Minibinder variants against a polyketide cyclase / dehydrase and lipid transport protein

Target sequence: MNQIEVFEEIDAPPDVVWDVLLEFESYPEWNPFVRAIEGEPTEGEQLRIRIEPPGARGMTVNPEVVAVEEHRRLVWLGRLVVPFVFDGYHEFHLEPINNGERTRLLHRETVRGALVPLLFDRDALEAGFAVMNAAVKQRAEARVELAN

Starting binder, 83 residues: QYTAEERAMFKLLRRIFSANDDDPNGIAISIEEIDRKLALARERLAAADPGSRDAFAYRAFIKFLEKTKKEKLKGNNRVDFDQ

Folding the sequences together gives this model.
């Protein structure tokens, strides 16, 4: 299975984590993996996303937003013009834990298609997901600490 | 000369390998990476059913890489696929 899953437990409630994820304009300031996102976080809209995985070549993709479920789930799908050449299904899931005081973030990518072996660097993307999750954690937890 | 499907593929590949979204014709892949990807793509093409969608994808990718390499060896970072 061509899938990457990286988890992170965050000492912030899901609404705080969600706000960090949806603040696209700030990504260049704090996100070491997703360097830019342009577009509206609205189902059916197309985004322009720059990713720069550690130790690997960066790339720009234009996925379509598939799901925006407030405080819970953000999903986009990148698909080449010719189906099954390369599809990337990218997910963020926020699960409330500890009575909603904390969040378990799941960052997942599922890929398929003929060009997957040529375009998909699993180790680099997995490392990128990990550093992004850590950065989301740090930013969300800082917001909770300032509020207290 | 390239088909409409090949041109659509090349447009996306150019975007994927672009160093700058404001210049999608500027391709920032090194000669070493091109050679590595060519070797893998040729291996996969040889194993694919000749009439398959996979074979089309590998052939299009090979054409993209070969043209890109040829232009980079001339000192060009911009590649025209409309011929």
């Amino acid at each position: 299975m061509n899938q990457i899953e990286v988890f992170e437990e965050i000492d912030a409630p899901p609404d705080v984590v969600w706000d960090v994820l949806l603040e696209f304009e700030s990504y260049p300031e704090w996100n070491p993996f997703v360097r830019a996102i342009e577009g509206e976080p609205t189902e059916g809209e197309q985004l322009r996303i720059r990713i720069e995985p550690p130790g690997a070549r960066g790339m720009t993709v234009n996925p379509e937003v598939v799901a925006v479920e407030e405080h819970r789930r953000l999903v986009w799908l990148g698909r080449l013009v010719v189906p099954f050449v390369f599809d990337g299904y990218h997910e963020f899931h926020l699960e409330p834990i500890n009575n909603g005081e904390r969040t378990r973030l799941l960052h997942r990518e599922t890929v398929r298609g003929a060009l997957v072996p040529l375009l998909f660097d699993r180790d680099a993307l997995e490392a990128g997901f990990a550093v992004m999750n850590a950065a989301v954690k740090q930013r969300a937890e800082a917001r909770v600490e300032l509020a207290n | 000369q390239y088909t409409a499907e090949e041109r659509a593929m090349f447009k996306l590949l150019r975007r994927i390998f672009s160093a700058n979204d404001d210049d999608p014709n500027g391709i920032a892949i090194s000669i070493e990476e091109i050679d590595r990807k060519l070797a893998l793509a040729r291996e996969r093409l040889a194993a694919a059913d000749p009439g398959s969608r996979d074979a089309f994808a590998y052939r299009a990718f090979i054409k993209f890489l070969e043209k890109t390499k040829k232009e980079k060896l001339k000192g060009n970072n911009r590649v025209d696929f409309d011929q």

The site on this polyketide cyclase / dehydrase and lipid transport protein has a hydrophobic part and a polar part. Target loop residues L80 to F86 form the hydrophobic surface, together with A114, L115 and the helical P117 to L119. The polar part includes target R48, R50, T60 and N62 on strands and R57 in a loop. The starting binder's first helix spans both parts, the loop after it meets the strands, and its second and third helices rest on the hydrophobic surface. All structures here are computed, so every effect on binding is a prediction rather than a measurement.

Each candidate mutates the parent sequence, meaning the best binder up to that point. Mutated positions always belong to the binder.

Candidate 1 combines I to L at position 16 with R to V at position 53. In the first helix, I16 lies against target M59. In the third, R53 hydrogen-bonds to the backbone of target P83 and rests on F84. Predicted binding is much weaker. The complex cannot be modeled reliably, and the two effects cannot be separated.

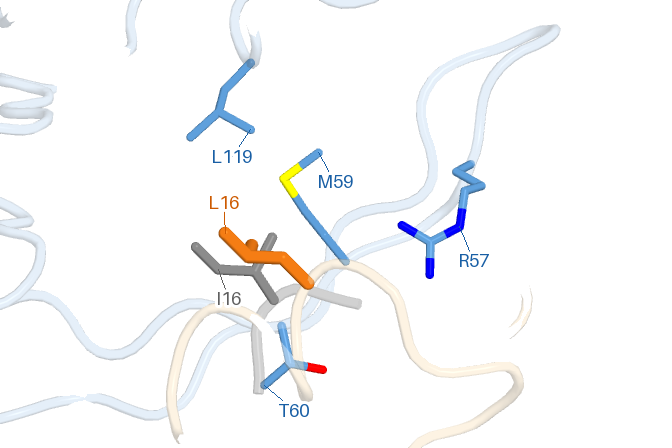
I to L at position 16 near target R57, M59, T60 and L119, with the old side chain gray, the new one orange and target residues blue. Each close-up shows one of several predicted models, with close polar atoms joined by dashes; the description keeps to bonds found in a majority of the models.

Candidate 2 carries F to E at position 17 and D to Q at position 21. Binder F17 contacts target R57 and L119, while loop residue D21 forms a salt bridge with target R48 and a hydrogen bond with T60. The pair weakens predicted binding sharply and leaves the binder's placement uncertain. Losing the aromatic packing, the salt bridge or both may be responsible.

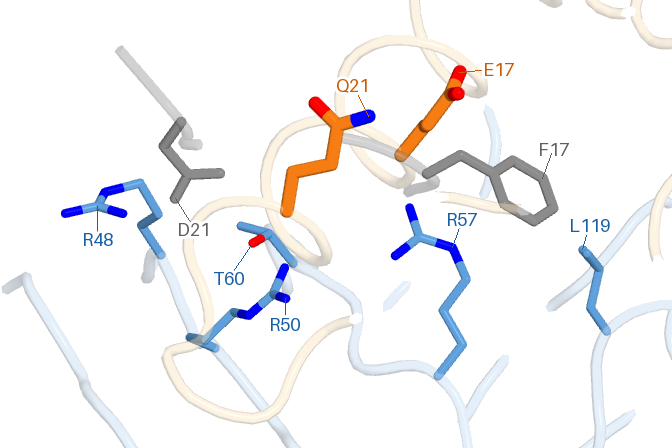
F to E at position 17 and D to Q at position 21, overlaid on the parent's pose, with target R48, R50, R57, T60 and L119.

Candidate 3 makes E to R at position 33, in the second helix, and R to Y at position 53. Binder E33 only grazes target R57, whereas R53 engages target P83 and F84. Predicted binding is far weaker, with no dependable structure to show why.

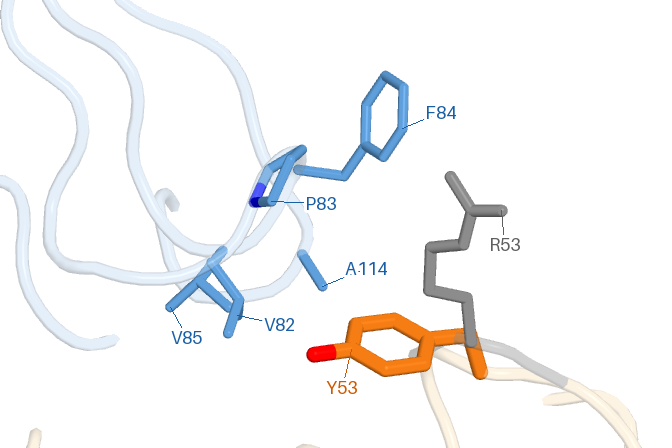
R to Y at position 53, beside target V82 to V85 and A114.

Candidate 4 has only R to L at position 53, replacing the same arginine beside target P83 and F84. This alone makes predicted binding much weaker, and no clear binding arrangement emerges. Leucine is shorter and its side chain cannot donate a hydrogen bond, so hydrophobicity by itself seems insufficient here.

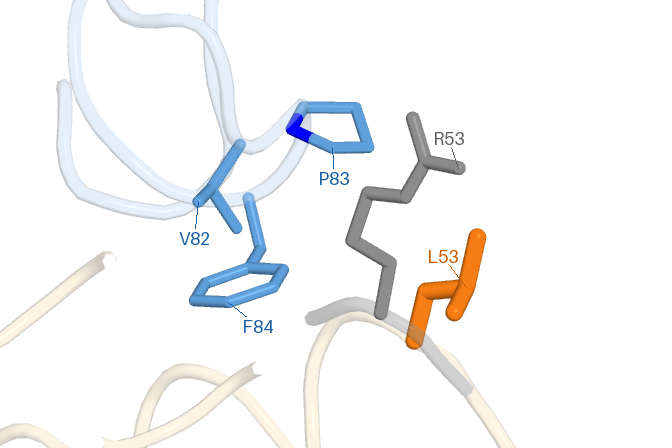
R to L at position 53, with target V82, P83 and F84.

Candidate 5 pairs R to M at position 15 with L to A at position 40. Binder R15 hydrogen-bonds to target N62 and sits near target R48, while L40 contacts target P117 and L118. Predicted binding is stronger, and both mutations enter the parent sequence. Binder M15 rests on target N62 and makes a backbone-to-backbone hydrogen bond with T60. Binder A40 hardly reaches target L118, which binder R44 now contacts. Relief of repulsion between the arginines is a plausible cause, though neither mutation is tested alone.

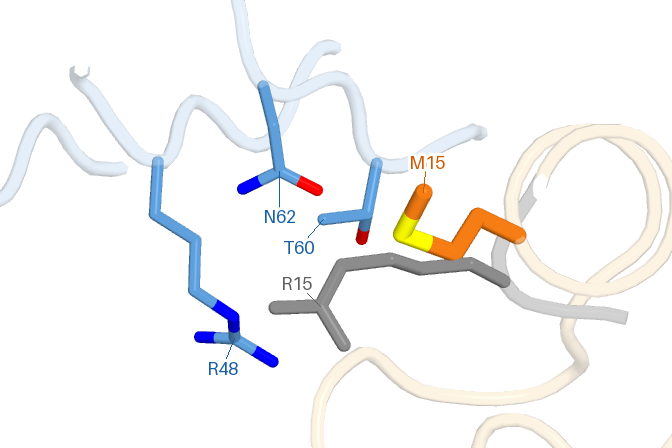
R to M at position 15, with target R48, T60 and N62.

Candidate 6 changes Y to Q at position 58. This third-helix tyrosine lies against target A114, L115 and L118 and hydrogen-bonds to the A114 backbone. The result is far weaker predicted binding, without a trustworthy model of the complex. Glutamine can form hydrogen bonds but probably cannot replace the ring's broad hydrophobic contact.

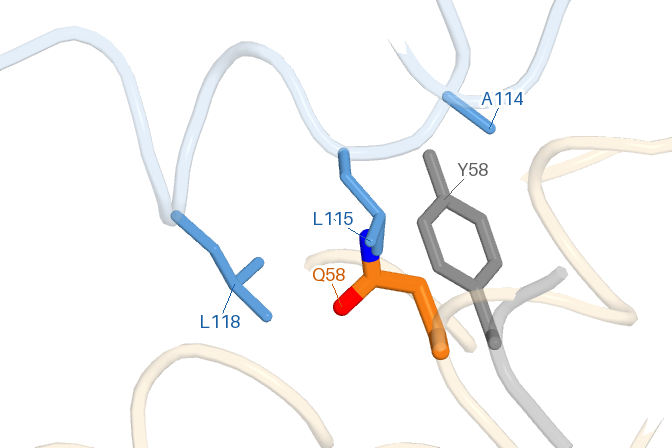
Y to Q at position 58, with target A114, L115 and L118.

Candidate 7 introduces M to N at position 15 and A to F at position 57. In the parent sequence, M15 meets target T60 and N62, and A57 touches target F84. Predicted binding weakens. Binder N15 keeps the backbone bond and hydrogen-bonds to target N62, while F57 reaches target V82, V85 and A114. These reasonable-looking contacts do not explain the decline.

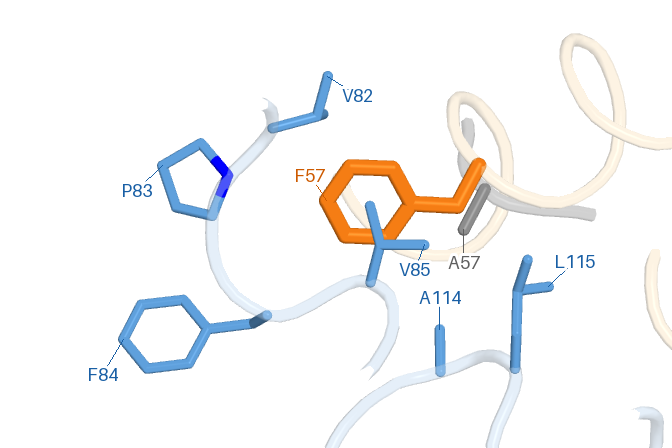
A to F at position 57, among target V82 to V85, A114 and L115.

Candidate 8 has M to E at position 15, beside target T60 and N62, and F to Y at position 61, where the ring sits against target L115, L118 and L119. Binding is predicted to be much weaker. Binder E15 keeps only its backbone bond, Y61 keeps the same neighbors, and binder I16, K37 and Y58 lose hydrogen bonds. A charge at position 15 or a hydroxyl among leucines could each be costly to shield from water.

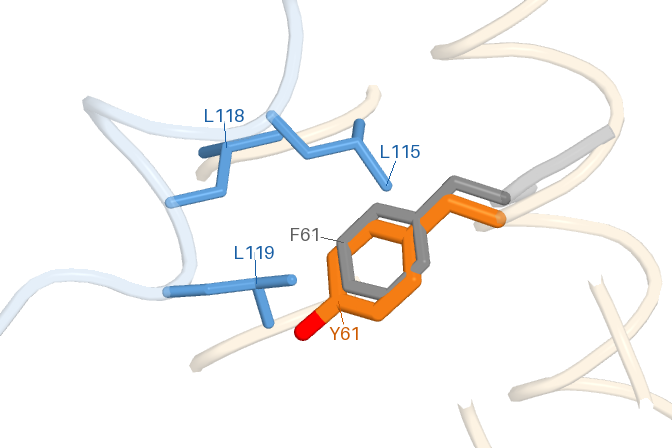
F to Y at position 61, with target L115, L118 and L119.

Candidate 9 joins E to W at position 33 with Y to I at position 58. Binder E33 now has a salt bridge to target R57, and Y58 covers target A114, L115 and L118. Predicted binding comes out far weaker. Binder W33 trades the salt bridge for contact with target L119, I58 scarcely reaches target L115, and binder M15 and S18 lose hydrogen bonds. New contacts with target R57 do not compensate. As in candidate 6, the missing tyrosine ring is a likely contributor.

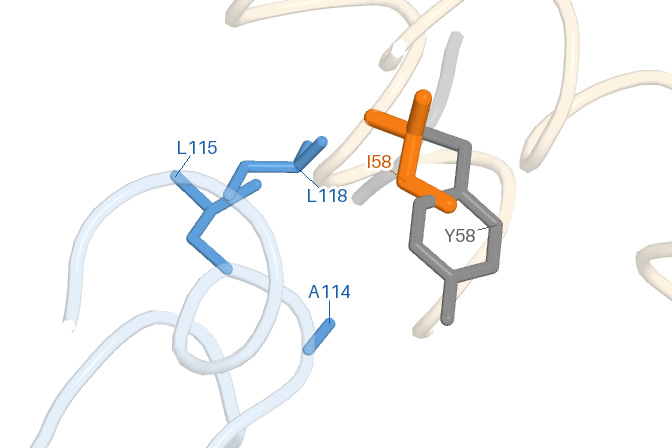
Y to I at position 58, with target A114, L115 and L118.

Candidate 10 makes F to W at position 61, facing target L115, L118 and L119. Predicted binding is much weaker, and the binder cannot be placed with confidence. Tryptophan may be too bulky for this leucine cluster and, like tyrosine, it brings a polar group.

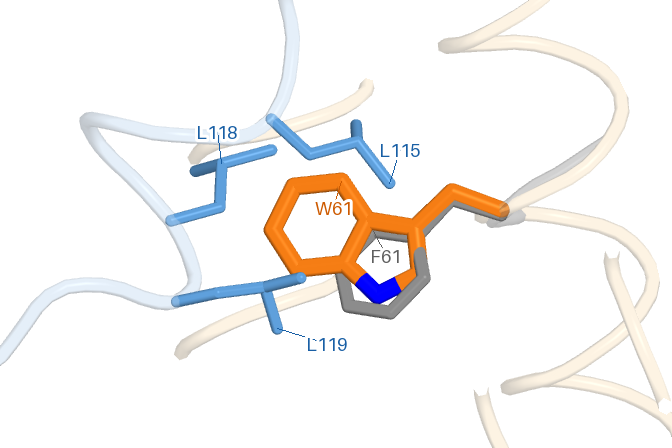
F to W at position 61, overlaid on the parent's pose, with target L115, L118 and L119.

Candidate 11 combines D to H at position 22, a loop position without consistent target contact, and R to Q at position 53, where arginine rests on target F84. Weaker predicted binding follows. Binder H22 also finds no lasting partner, and Q53 only brushes target V82 and P83. The lost arginine packing seems the likelier cause.

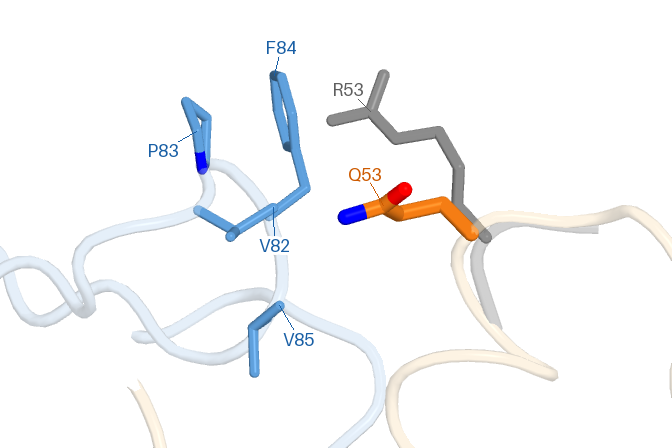
R to Q at position 53, beside target V82 to V85.

Candidate 12 changes L to G at position 12, where the first helix meets target L80. Predicted binding strengthens, so G12 joins the parent sequence. The glycine makes only marginal contact with target L80. The contacts do not account for this gain, especially as glycine usually destabilizes a helix.

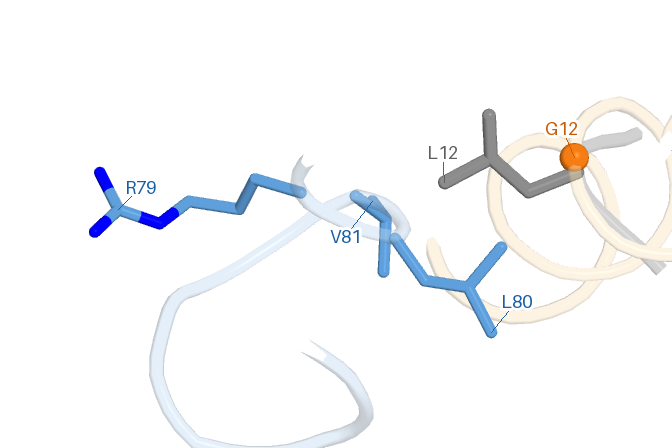
L to G at position 12, with target R79, L80 and V81.

Candidate 13 carries A to L at position 8 and R to K at position 53. Binder A8 touches target V81, and R53 now lies against target V82 and V85. Here predicted binding is weaker. Binder L8 still meets target V81 and K53 moves to target F84, while binder M9 and I16 lose hydrophobic contacts. Positive charge alone may not replace arginine's shape, although the larger residue at position 8 could also contribute.

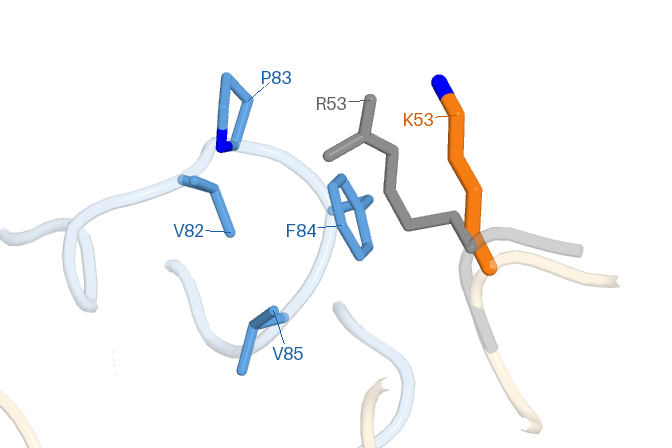
R to K at position 53, beside target V82 to V85.

Candidate 14 makes L to M at position 13 and S to N at position 18. Binder L13 rests on target L80, and loop residue S18 hydrogen-bonds to target R50 and T60. Together they weaken predicted binding. Both new residues merely skim the target, and the serine's hydrogen bonds disappear. Its small hydroxyl may fit against the strands better than an amide, but the lost leucine packing could matter too.

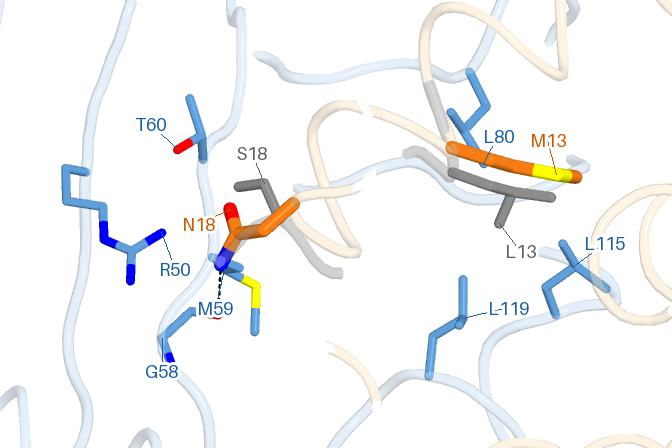
L to M at position 13 and S to N at position 18, with target residues including R50, T60, L80 and L115.

Candidate 15 pairs G to Q at position 12 with I to M at position 16. Binder G12 grazes target L80, and I16 contacts target F86. Predicted binding is essentially unchanged, and the parent sequence stays. Binder Q12 touches target L80 and hydrogen-bonds to the backbone of R79 and V81. Binder M16 retains target F86 and bonds through its backbone to R57 and T60. Contacts lost by binder M9 and S18 may offset these additions.

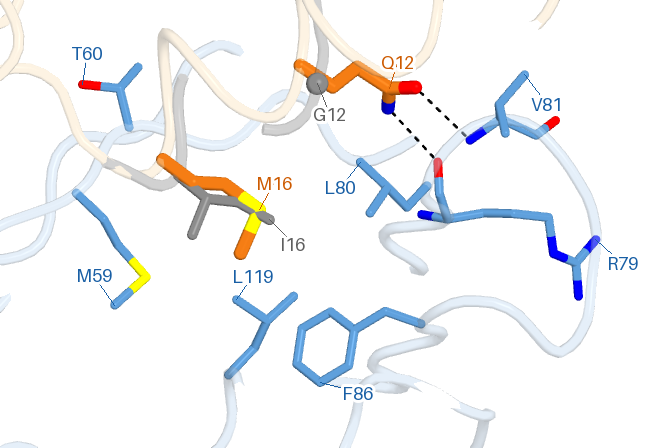
G to Q at position 12 and I to M at position 16, with target residues including T60, R79, L80, V81 and F86.

Candidate 16 introduces E to Y at position 5 and D to F at position 54. Binder E5 hardly reaches target V82, while D54 sits against target A114. The outcome is stronger predicted binding, and both mutations are carried forward. Binder Y5 lies on target V82, and F54 spans target F84 and A114. Binder K11 gains contact with target V81, while binder M9 gives up other contacts and meets target V82. Aromatic rings probably suit this hydrophobic surface better than carboxylates, though their separate contributions are unknown.

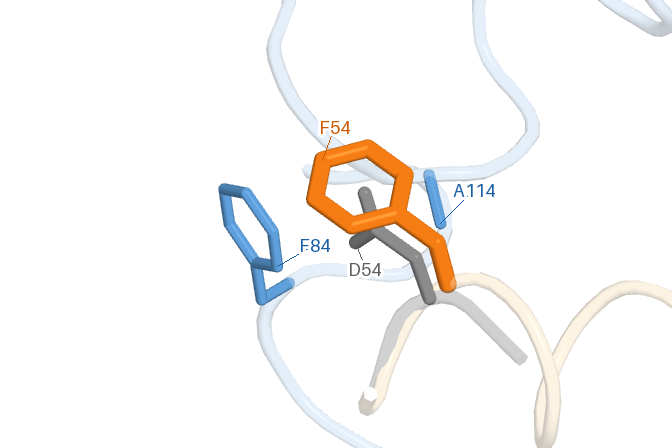
D to F at position 54, with target F84 and A114.

Candidate 17 alters the second helix with K to E at position 37 and R to L at position 44. Binder K37 sits near target R57 and hydrogen-bonds to the L118 backbone, while binder R44 lies across target P117 and L118. Predicted binding is far weaker. Binder E37 now meets target V81 and L44 grazes target L80, suggesting that the helix has left its former site. Any relief of repulsion from target R57 appears to be outweighed.

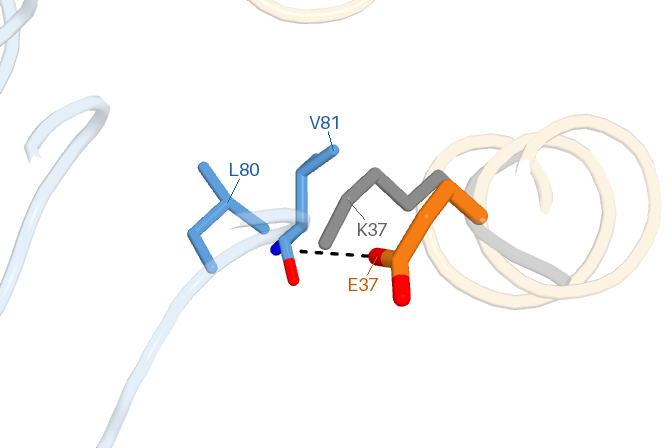
K to E at position 37, with the parent overlaid on the new pose beside target L80 and V81.

Candidate 18 combines Y to E at position 5 with R to L at position 44. The tyrosine contacts target V82, and the arginine target P117 and L118. Much weaker predicted binding results. Neither replacement holds a consistent contact, the binder shifts, and its M15 loses the backbone bond to target T60. Sharing L44 with candidate 17 casts suspicion on that mutation without isolating it.

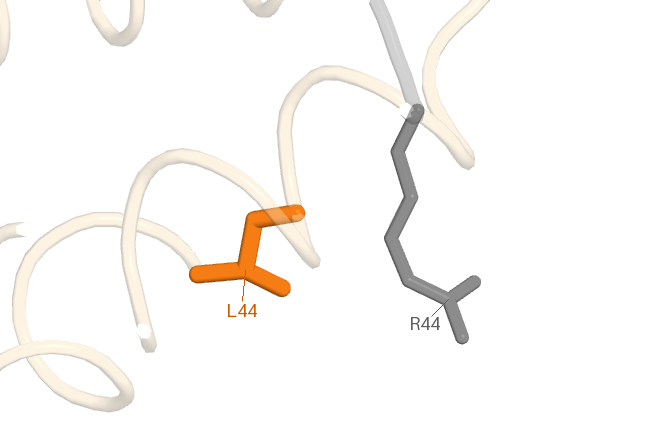
R to L at position 44, with the parent overlaid on the new pose and no target residue near enough to draw.

The best design overall is candidate 16, which differs from the start by Y5, G12, M15, A40 and F54. Its predicted binding is much stronger than the starting binder's, and its interface is modeled with confidence.

Final binder: QYTAYERAMFKGLRMIFSANDDDPNGIAISIEEIDRKLAAARERLAAADPGSRFAFAYRAFIKFLEKTKKEKLKGNNRVDFDQ

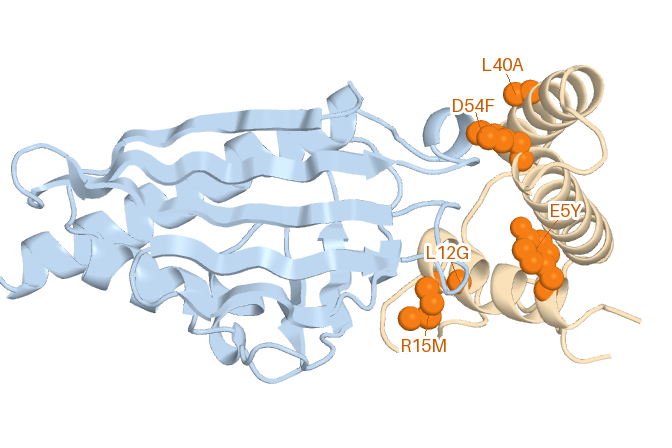
The whole final complex, with the target pale blue, the binder pale orange and side chains that differ from the start as orange spheres.

The predictions favor a binder that covers the target's hydrophobic surface with well-fitted rings. Binder Y58 and F61 lie on the patch formed by target L115, L118 and L119, and a single mutation at either can greatly weaken predicted binding. Binder Y5 and F54, favored as a pair over acidic residues, extend this cover to target V82, F84 and A114. Arginine is preferred at position 53, beside target F84, and probably at position 44, across target P117 and L118. Position 12 does better with glycine than leucine, and tolerates glutamine alongside M16.

On the polar side, where the evidence comes from paired mutations, the predictions favor uncharged methionine at position 15 against target T60 and a small serine at position 18 bonding to target R50 and T60. They also support keeping binder F17, E33 and K37 around target R57. The clearest choices to avoid are leucine at position 53, glutamine at 58 and tryptophan at 61. Charge at position 15 and a hydroxyl at 61 are also suspect, and extra contacts alone do not ensure stronger predicted binding.